Engineer: The target is a putative bacterial transcriptional regulator of the MarR family: MHAPAHPGEFITETYLEELGLSGRQLAAALGVAPSTVSRLLRGDSGVTGEMAVRLSAALGTSPELWMNMQKNYDLWEASQRVDVTQVHALWRAPGAEGSPDSPDSRITGGAS

The starting minibinder is: SRAVRELVRLLDEAVARNDRASAERFIRAIRENAAALGLDVEGYVAEAEELIRRSGDPTDALVQLLRAFIRLARQ

Predicted starting complex, target first:
């Protein structure tokens, strides 16, 4: 699975570099301190709901874009670290793997 | 172009409401409009379609198409 887009890198590459905007100009547009932007761009802080609203207003996208991007990155990063085989399921997914009653579907009747 | 900008806006709305089917239609329309303009954005569009196909979540597809849109604004 490819790493999803990182919000700070996306802002830097797509808006600052391509449009020639400085971090100071972005901070002014967002109504925040330049240090707040620096932490966001470096990934030292994530996109909060408040920041998503500010980014949406400044850059013309929906706040959901920013929240989704942050969520996807965080979930991808966690998936690289968390071993779910040691997590106990409280709700059983349909067709759970490893059930002794599940037939092996590798038997093919039409393979060329 | 104005048509591509409107399609990106519509895609953004589809992403916001998690409407995969609409997002796929808008991405295809973006491809057609970019091709008609002779713009070299096919790499971004192809990747956007693949991202939706693999994950079902159109968020990173929109990210790729925003990259393409911003390049157009530079020209």
């Amino acid at each position: 699975m490819h790493a999803p887009a990182h919000p700070g890198e996306f802002i830097t590459e797509t808006y600052l570099e391509e449009l020639g905007l400085s971090g100071r100009q972005l901070a002014a547009a967002l109504g925040v301190a330049p240090s707040t932007v620096s932490r966001l761009l470096r990934g030292d802080s994530g996109v909060t709901g408040e920041m998503a609203v500010r980014l949406s207003a400044a850059l013309g996208t929906s706040p959901e874009l920013w929240m989704n991007m942050q969520k996807n990155y965080d979930l991808w990063e966690a998936s690289q670290r968390v071993d779910v085989t040691q997590v106990h399921a409280l709700w059983r997914a349909p067709g759970a793997e490893g059930s002794p009653d599940s037939p092996d579907s590798r038997i093919t009747g039409g393979a060329s | 172009s104005r048509a591509v900008r409107e399609l990106v806006r519509l895609l953004d709305e589809a992403v916001a409401r998690n409407d995969r089917a609409s997002a796929e239609r808008f991405i295809r329309a973006i491809r057609e409009n970019a091709a008609a303009l002779g713009l070299d954005v096919e790499g971004y569009v192809a990747e956007a379609e693949e991202l939706i196909r693999r994950s079902g979540d159109p968020t990173d597809a929109l990210v790729q198409l925003l990259r393409a849109f911003i390049r157009l604004a530079r020209q």

Analyst: Every structure here, and every gain, loss or unchanged result, is computed rather than measured.

Engineer: The first step changes the binder from T to S at position 59 and I to Y at position 70, both in helix 4. T59 hydrogen-bonds to target N68 and rests against N68 and M69, while I70 touches target T14, Y15, E18 and L19. Is this a better or a worse binder?

Analyst: A worse binder, by prediction. S59 still touches target N68, but loses M69 and hydrogen-bonds to N72 instead. Y70 keeps the same neighbours. The missing threonine methyl or the bulky ring may spoil the fit, and neither mutation is kept.

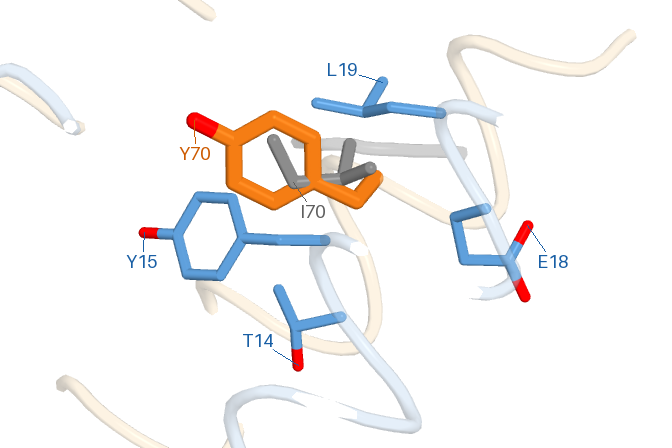
I to Y at binder position 70, with the old side chain gray, the new one orange, and target T14, Y15, E18 and L19 blue. In every panel, a dashed line is a polar contact in that particular model; some don't hold up in repeat predictions, and the text doesn't count them.

Engineer: From the start again, take T to Y at position 59 and V to I at position 63. T59 meets target N68 and M69, and V63 sits against target A5, F10 and M69. What happens to the interaction?

Analyst: It is predicted to loosen. Y59 trades the hydrogen bond with target N68 for bonds to the backbone of L65 and M69. I63 touches target F10 and L65, and binder D57 loses its bond to target N72. Larger side chains may seat helix 4 less well. The starting design stays.

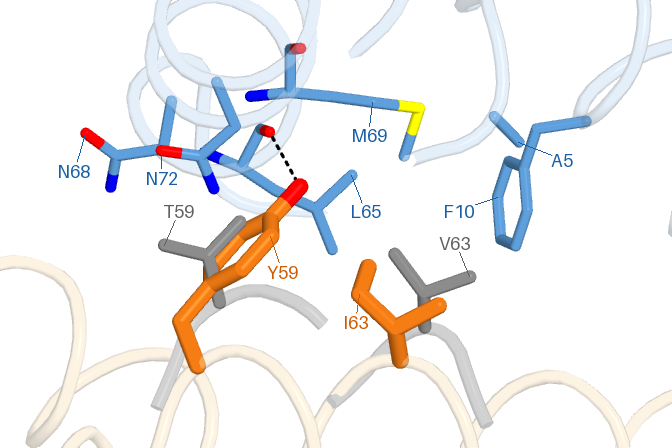
T to Y at position 59 and V to I at position 63, with target F10, L65, N68 and M69.

Engineer: How would you describe the impact of A to V at position 16 with A to R at position 36? A16, in helix 1, touches target E64. A36, in helix 2, has no lasting contact with the target.

Analyst: Positive, the predictions suggest, so this becomes the best design so far. V16 still touches target E64, and R36 stays off the interface. Valine may offer more packing surface and arginine may suit an exposed site, but their effects cannot be separated.

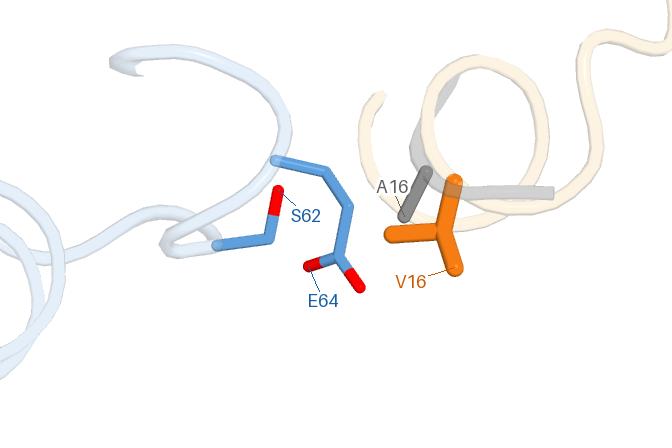
A to V at position 16, beside target S62 and E64.

Engineer: On that design, are V to M at position 63 and I to H at position 70 likely to gain or lose affinity? V63 now contacts target F10 and M69, and I70 contacts target T14, Y15 and L19.

Analyst: They are expected to lose a great deal, and both are dropped. M63 keeps its partners, while H70 loses target L19. Polar histidine may suit this largely hydrophobic patch poorly, though the longer methionine could also contribute.

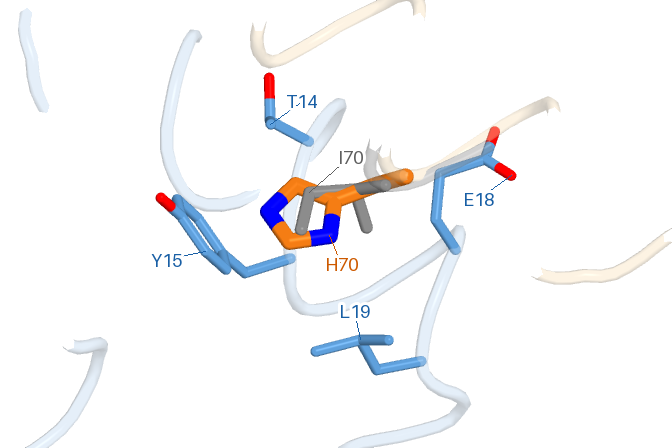
I to H at position 70, among target T14, Y15, E18 and L19.

Engineer: Does R to Y at position 54, with V to I at position 63, reduce the binder's hold? R54, in helix 3, only grazes target H2, and V63 lies against target F10 and M69.

Analyst: Yes, the modelled hold is reduced, so neither is kept. Y54 makes no persistent contact, and I63 adds target A5 to its partners. Every enlargement at position 63 has accompanied a loss, which hints at limited room, although each comes with another mutation.

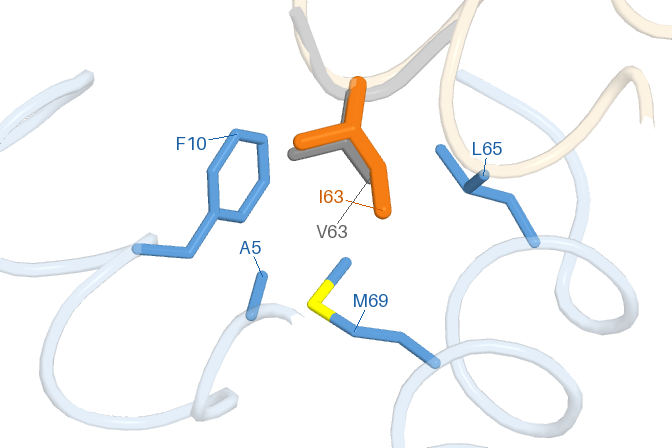
V to I at position 63, with target A5, F10, L65 and M69.

Engineer: Binder D12, in helix 1, rests on target loop residues T61 and S62, hydrogen-bonding to the backbone and side chain of S62. Does D to Q at position 12 make a better or a worse binder?

Analyst: A much worse one, as computed, so D12 stays. Q12 keeps those contacts, while binder L66 loses target T61, which hardly explains so large a drop. Aspartate's negative charge and shorter reach may give better hydrogen bonds to this loop.

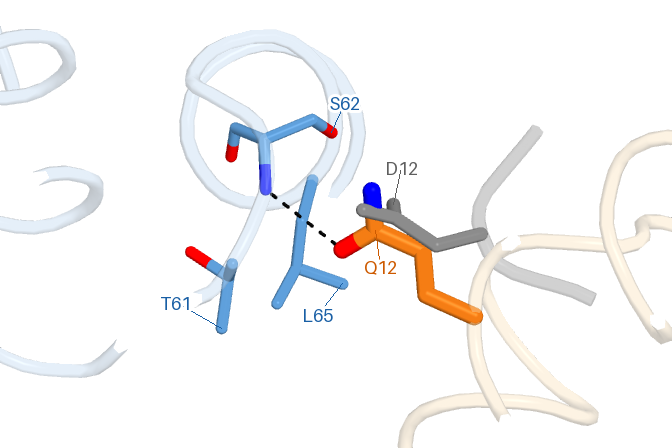
D to Q at position 12, near target T61, S62 and L65.

Engineer: Binder V8, also in helix 1, makes no consistent contact with the target. Say what V to I at position 8 does to the interaction.

Analyst: It tightens the predicted interaction, and I8 joins the best design so far. It has no consistent target contact either, so the contacts do not explain the gain. Isoleucine may improve the binder's own packing or helix stability.

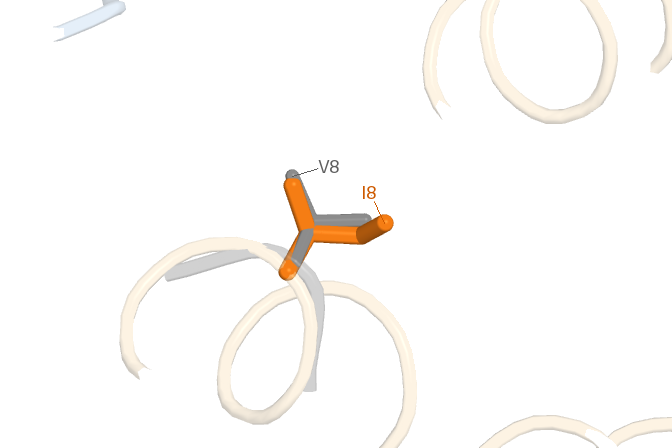
V to I at position 8, with no target residue close enough to draw.

Engineer: What is the impact of V to A at position 16 with L to F at position 66? V16 touches target E64, and L66, in helix 4, touches target F10 and T61.

Analyst: Strongly negative, by prediction, and both are discarded. A16 only brushes target S62 and E64, and F66 keeps just F10. Binder L62 also loses target L65, and binder I70 loses target Y15. The ring may disturb nearby packing, while alanine may give back part of an earlier gain.

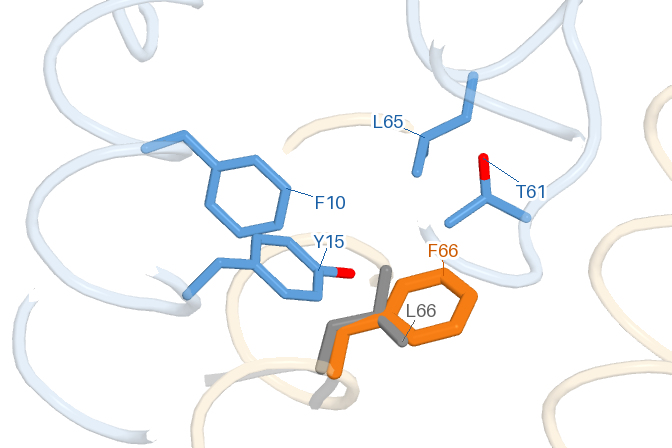
L to F at position 66, with target F10, Y15, T61 and L65.

Engineer: R to E at position 54 reverses the charge of a binder residue that just skims target H2. Is it likely to gain or lose affinity?

Analyst: Likely neither, as predicted affinity holds. E54 has no stable target contact, which suggests that charge matters little at this fringe position. R54 is retained.

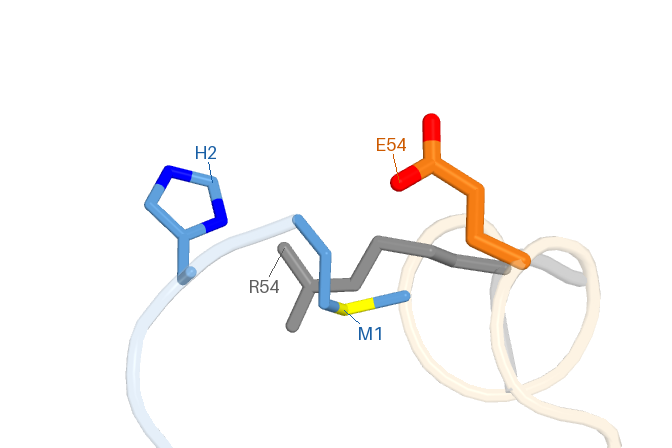
R to E at position 54, near target M1 and H2.

Engineer: Take L to Q at position 51, in helix 3, and A to S at position 68, in helix 4. Neither original residue is in regular contact with the target. Is the hold reduced?

Analyst: No, the predicted hold becomes much firmer, making this the best design so far. Q51 and S68 also stay off the interface, but the binder settles differently. Its V4 now meets target E18 and L19, and its R5 meets L19, while its V16, L62 and L66 lose target E64, L65 and T61 respectively. The mutations may alter how the helices sit together, though neither can be credited alone.

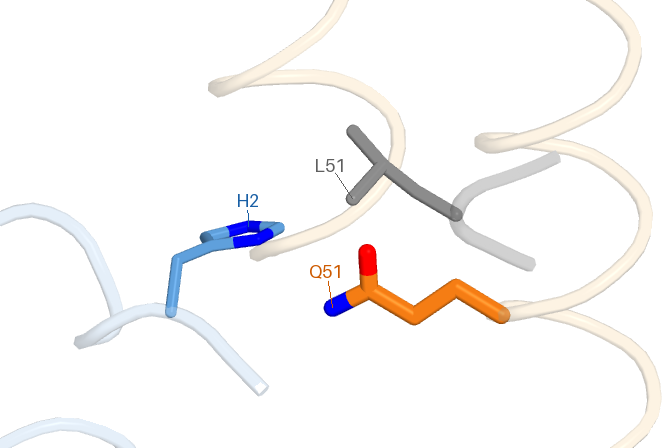
L to Q at position 51, with target H2.

Engineer: From there, do V to L at position 4 and Q to R at position 51 give a better or a worse binder? V4, in helix 1, leans on target E18 and L19, and Q51 is off the interface.

Analyst: A far worse binder is predicted, so neither is kept. The binder moves, R51 reaches target M1, and L4 has no lasting partner. Binder R5 loses target L19, and binder I8 loses target T14 and Y15, which it touches in the best design so far. Disengaging the start of helix 1 is a plausible cause.

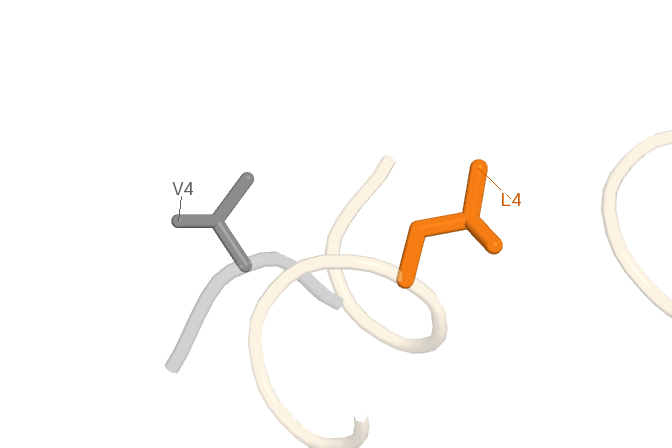
V to L at position 4, with the old binder overlaid on the new pose and no target residue near enough to draw.

Engineer: Binder T59 hydrogen-bonds to target N68. Binder R74, in helix 4, forms salt bridges with target E17 and E18 and bonds to the E13 backbone. What do T to D at position 59 and R to S at position 74 do to the interaction?

Analyst: They loosen it greatly in the prediction and are dropped. The variant cannot be placed reliably, so its contacts are unknown. Both mutations make the binder more negative, which may be unfavorable against this glutamate-rich surface.

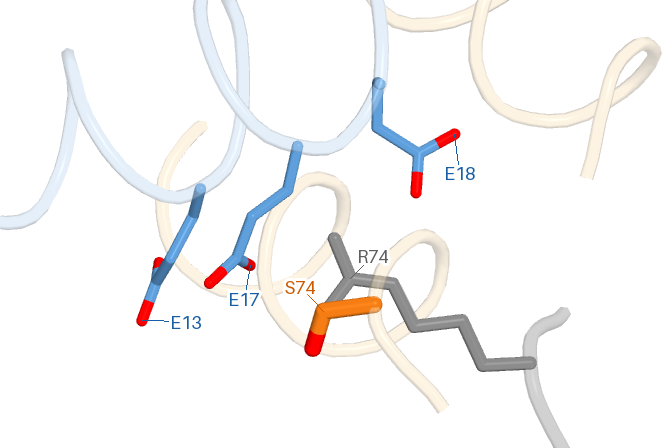
R to S at position 74, with the variant overlaid on the earlier design's pose beside target E13, E17 and E18.

Engineer: How would you describe the impact of V to L at position 4 with I to V at position 8? V4 contacts target E18 and L19, and I8 contacts target T14 and Y15.

Analyst: Very negative, as modelled, so V4 and I8 stay. Neither new residue keeps a target contact, binder R5 loses target L19, and binder L11 loses target F10. This fits the earlier preference for isoleucine at position 8, though leucine at position 4 may share the blame.

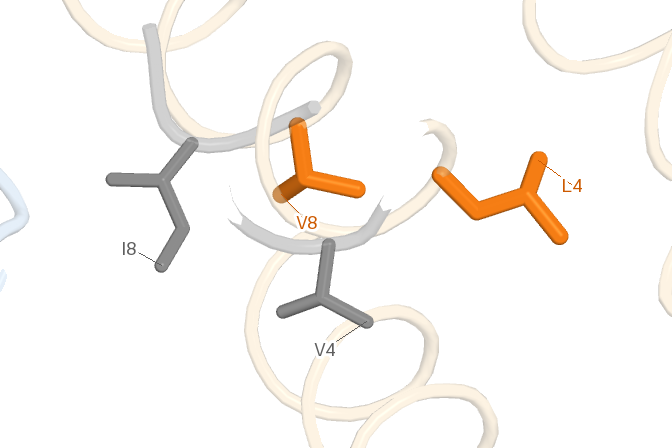
I to V at position 8 and V to L at position 4, with the old binder overlaid on the new pose and no target residue in drawing range.

Engineer: Are V to I at position 4 and L to F at position 66 likely to gain or lose affinity? V4 touches target E18 and L19, and L66 now touches only target F10.

Analyst: They are expected to lose heavily, and neither is kept. F66 adds target T61 and L65, but I4 comes away from the target, and binder R5 and I8 lose their partners too. The added packing apparently cannot make up for losses at the start of helix 1.

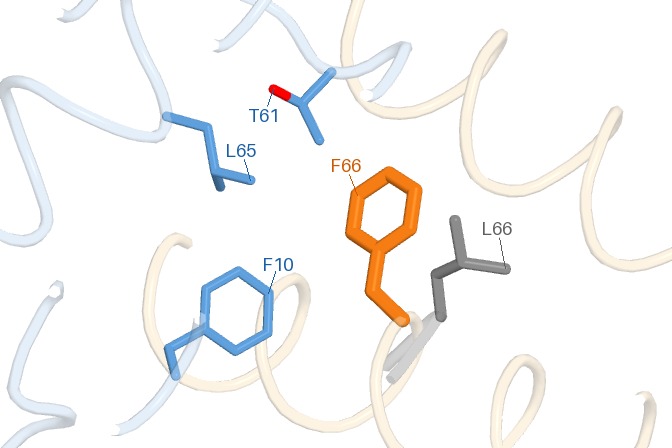
L to F at position 66, with the old binder overlaid on the new pose near target F10, T61 and L65.

Engineer: Binder I8 rests on target T14 and Y15, and binder R71, in helix 4, forms a salt bridge with target E13. Do I to F at position 8 and R to Q at position 71 reduce the hold?

Analyst: Yes, the computed hold is sharply reduced, and both are rejected. F8 meets target F10 and L65 instead, Q71 has only a hydrogen bond to E13, and binder V4 loses target E18 and L19. The ring may displace helix 1, and the lost charge pairing may add to the cost.

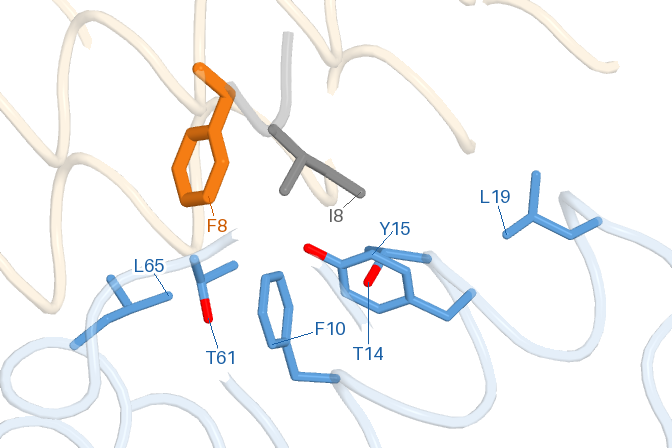
I to F at position 8, with target F10, T14, Y15 and L65.

Engineer: Binder R5 lies against target L19. Does R to K at position 5 make a better or a worse binder?

Analyst: Neither, as it is predicted to stay comparable. K5 also lies against target L19, probably because both side chains offer a long hydrocarbon stem. R5 remains.

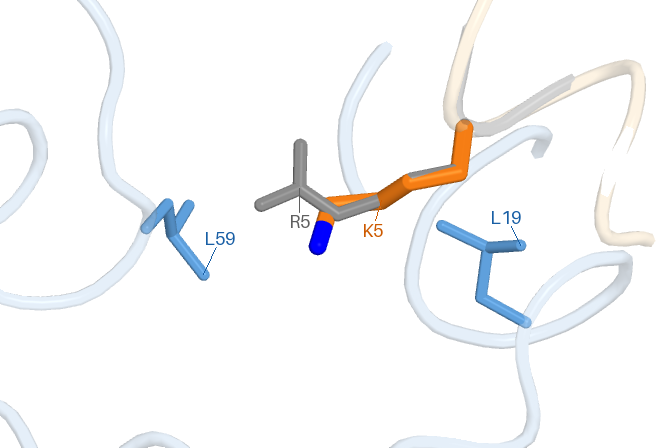
R to K at position 5, near target L19 and L59.

Engineer: Pair R to K at position 5 with R to M at position 74. R5 touches target L19, while R74 bridges to target E17 and E18 and bonds to the E13 backbone. What happens to the interaction?

Analyst: Nothing notable, as the modelled interaction holds. K5 keeps target L19, while M74 only grazes E18. The salt bridges at position 74 therefore seem dispensable. That casts suspicion on aspartate at position 59 in the earlier pair, although serine at 74 need not behave like methionine. The best design so far is unchanged.

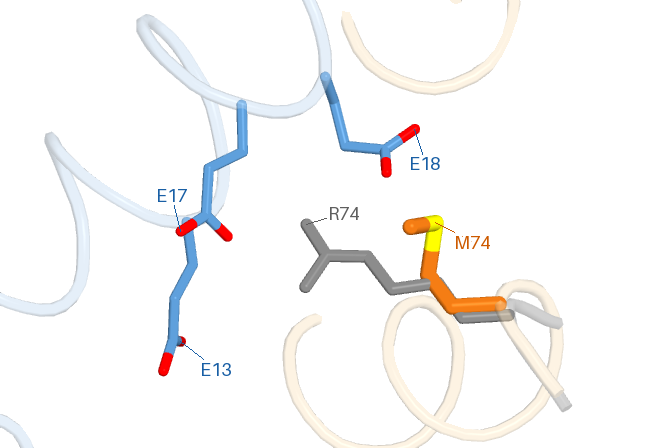
R to M at position 74, with target E13, E17 and E18.

Engineer: What is the impact of D to I at position 12 with V to S at position 16? D12 touches target T61 and hydrogen-bonds to S62, which binder V16 only brushes.

Analyst: Negative, by prediction, so neither is adopted. The binder repositions, with I12 against target T14, E18 and L19 and S16 hydrogen-bonding to target Y15 and S62. Binder V4 and R5 lose their contacts. Isoleucine cannot supply aspartate's hydrogen bonds, which may let helix 1 slide.

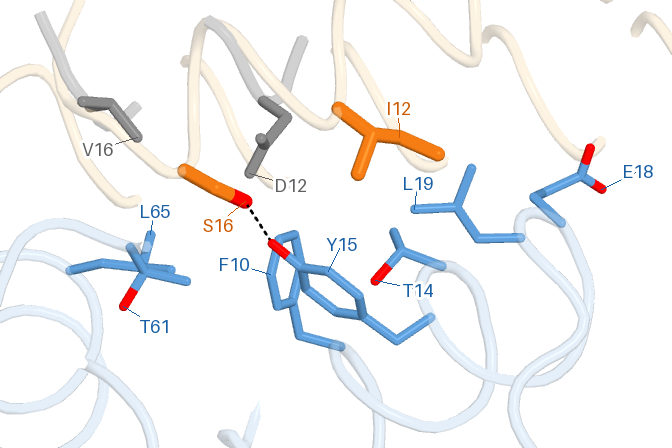
D to I at position 12 and V to S at position 16, with the old binder overlaid on the new pose near target T14, Y15, E18, L19 and T61.

Engineer: Which design is best overall?

Analyst: The one combining V to I at position 8, A to V at position 16, A to R at position 36, L to Q at position 51 and A to S at position 68. It is predicted to bind far better than the start, with a confidently modelled interface.

Its sequence is: SRAVRELIRLLDEAVVRNDRASAERFIRAIRENAARLGLDVEGYVAEAEEQIRRSGDPTDALVQLLRSFIRLARQ

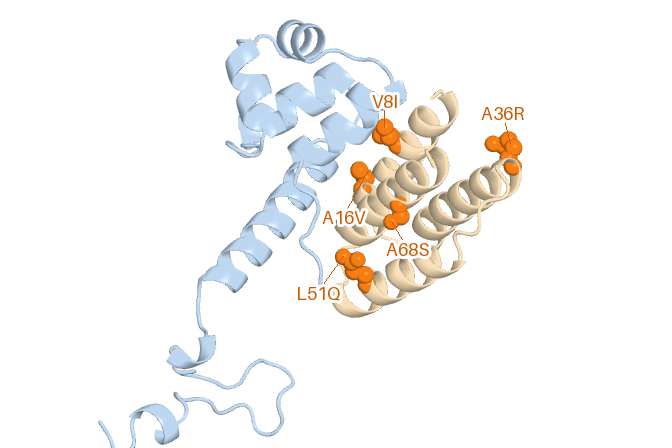
The whole final complex, with the target pale blue, the binder pale orange, and side chains that differ from the start as orange spheres.

Engineer: What does this target want from a binder?

Analyst: The predictions favor an interface carried by helices 1 and 4, with modestly sized aliphatic side chains: binder V4 against target E18 and L19, I8 against T14 and Y15, L11, V63 and L66 around F10, and I70 against E18. They also favor aspartate at binder position 12, bonded to target S62, and, less certainly, threonine at 59, bonded to target N68. Binder R67, R71 and R74 pair with target glutamates, though position 74 tolerates methionine. Residues off the interface matter too, since Q51 and S68 together bring the largest predicted gain.

The predictions argue against replacing D12, enlarging positions 4 or 63, or placing aromatic rings at 8, 59, 66 or 70. Apart from position 12, those cautions rest on paired mutations, so individual blame remains uncertain.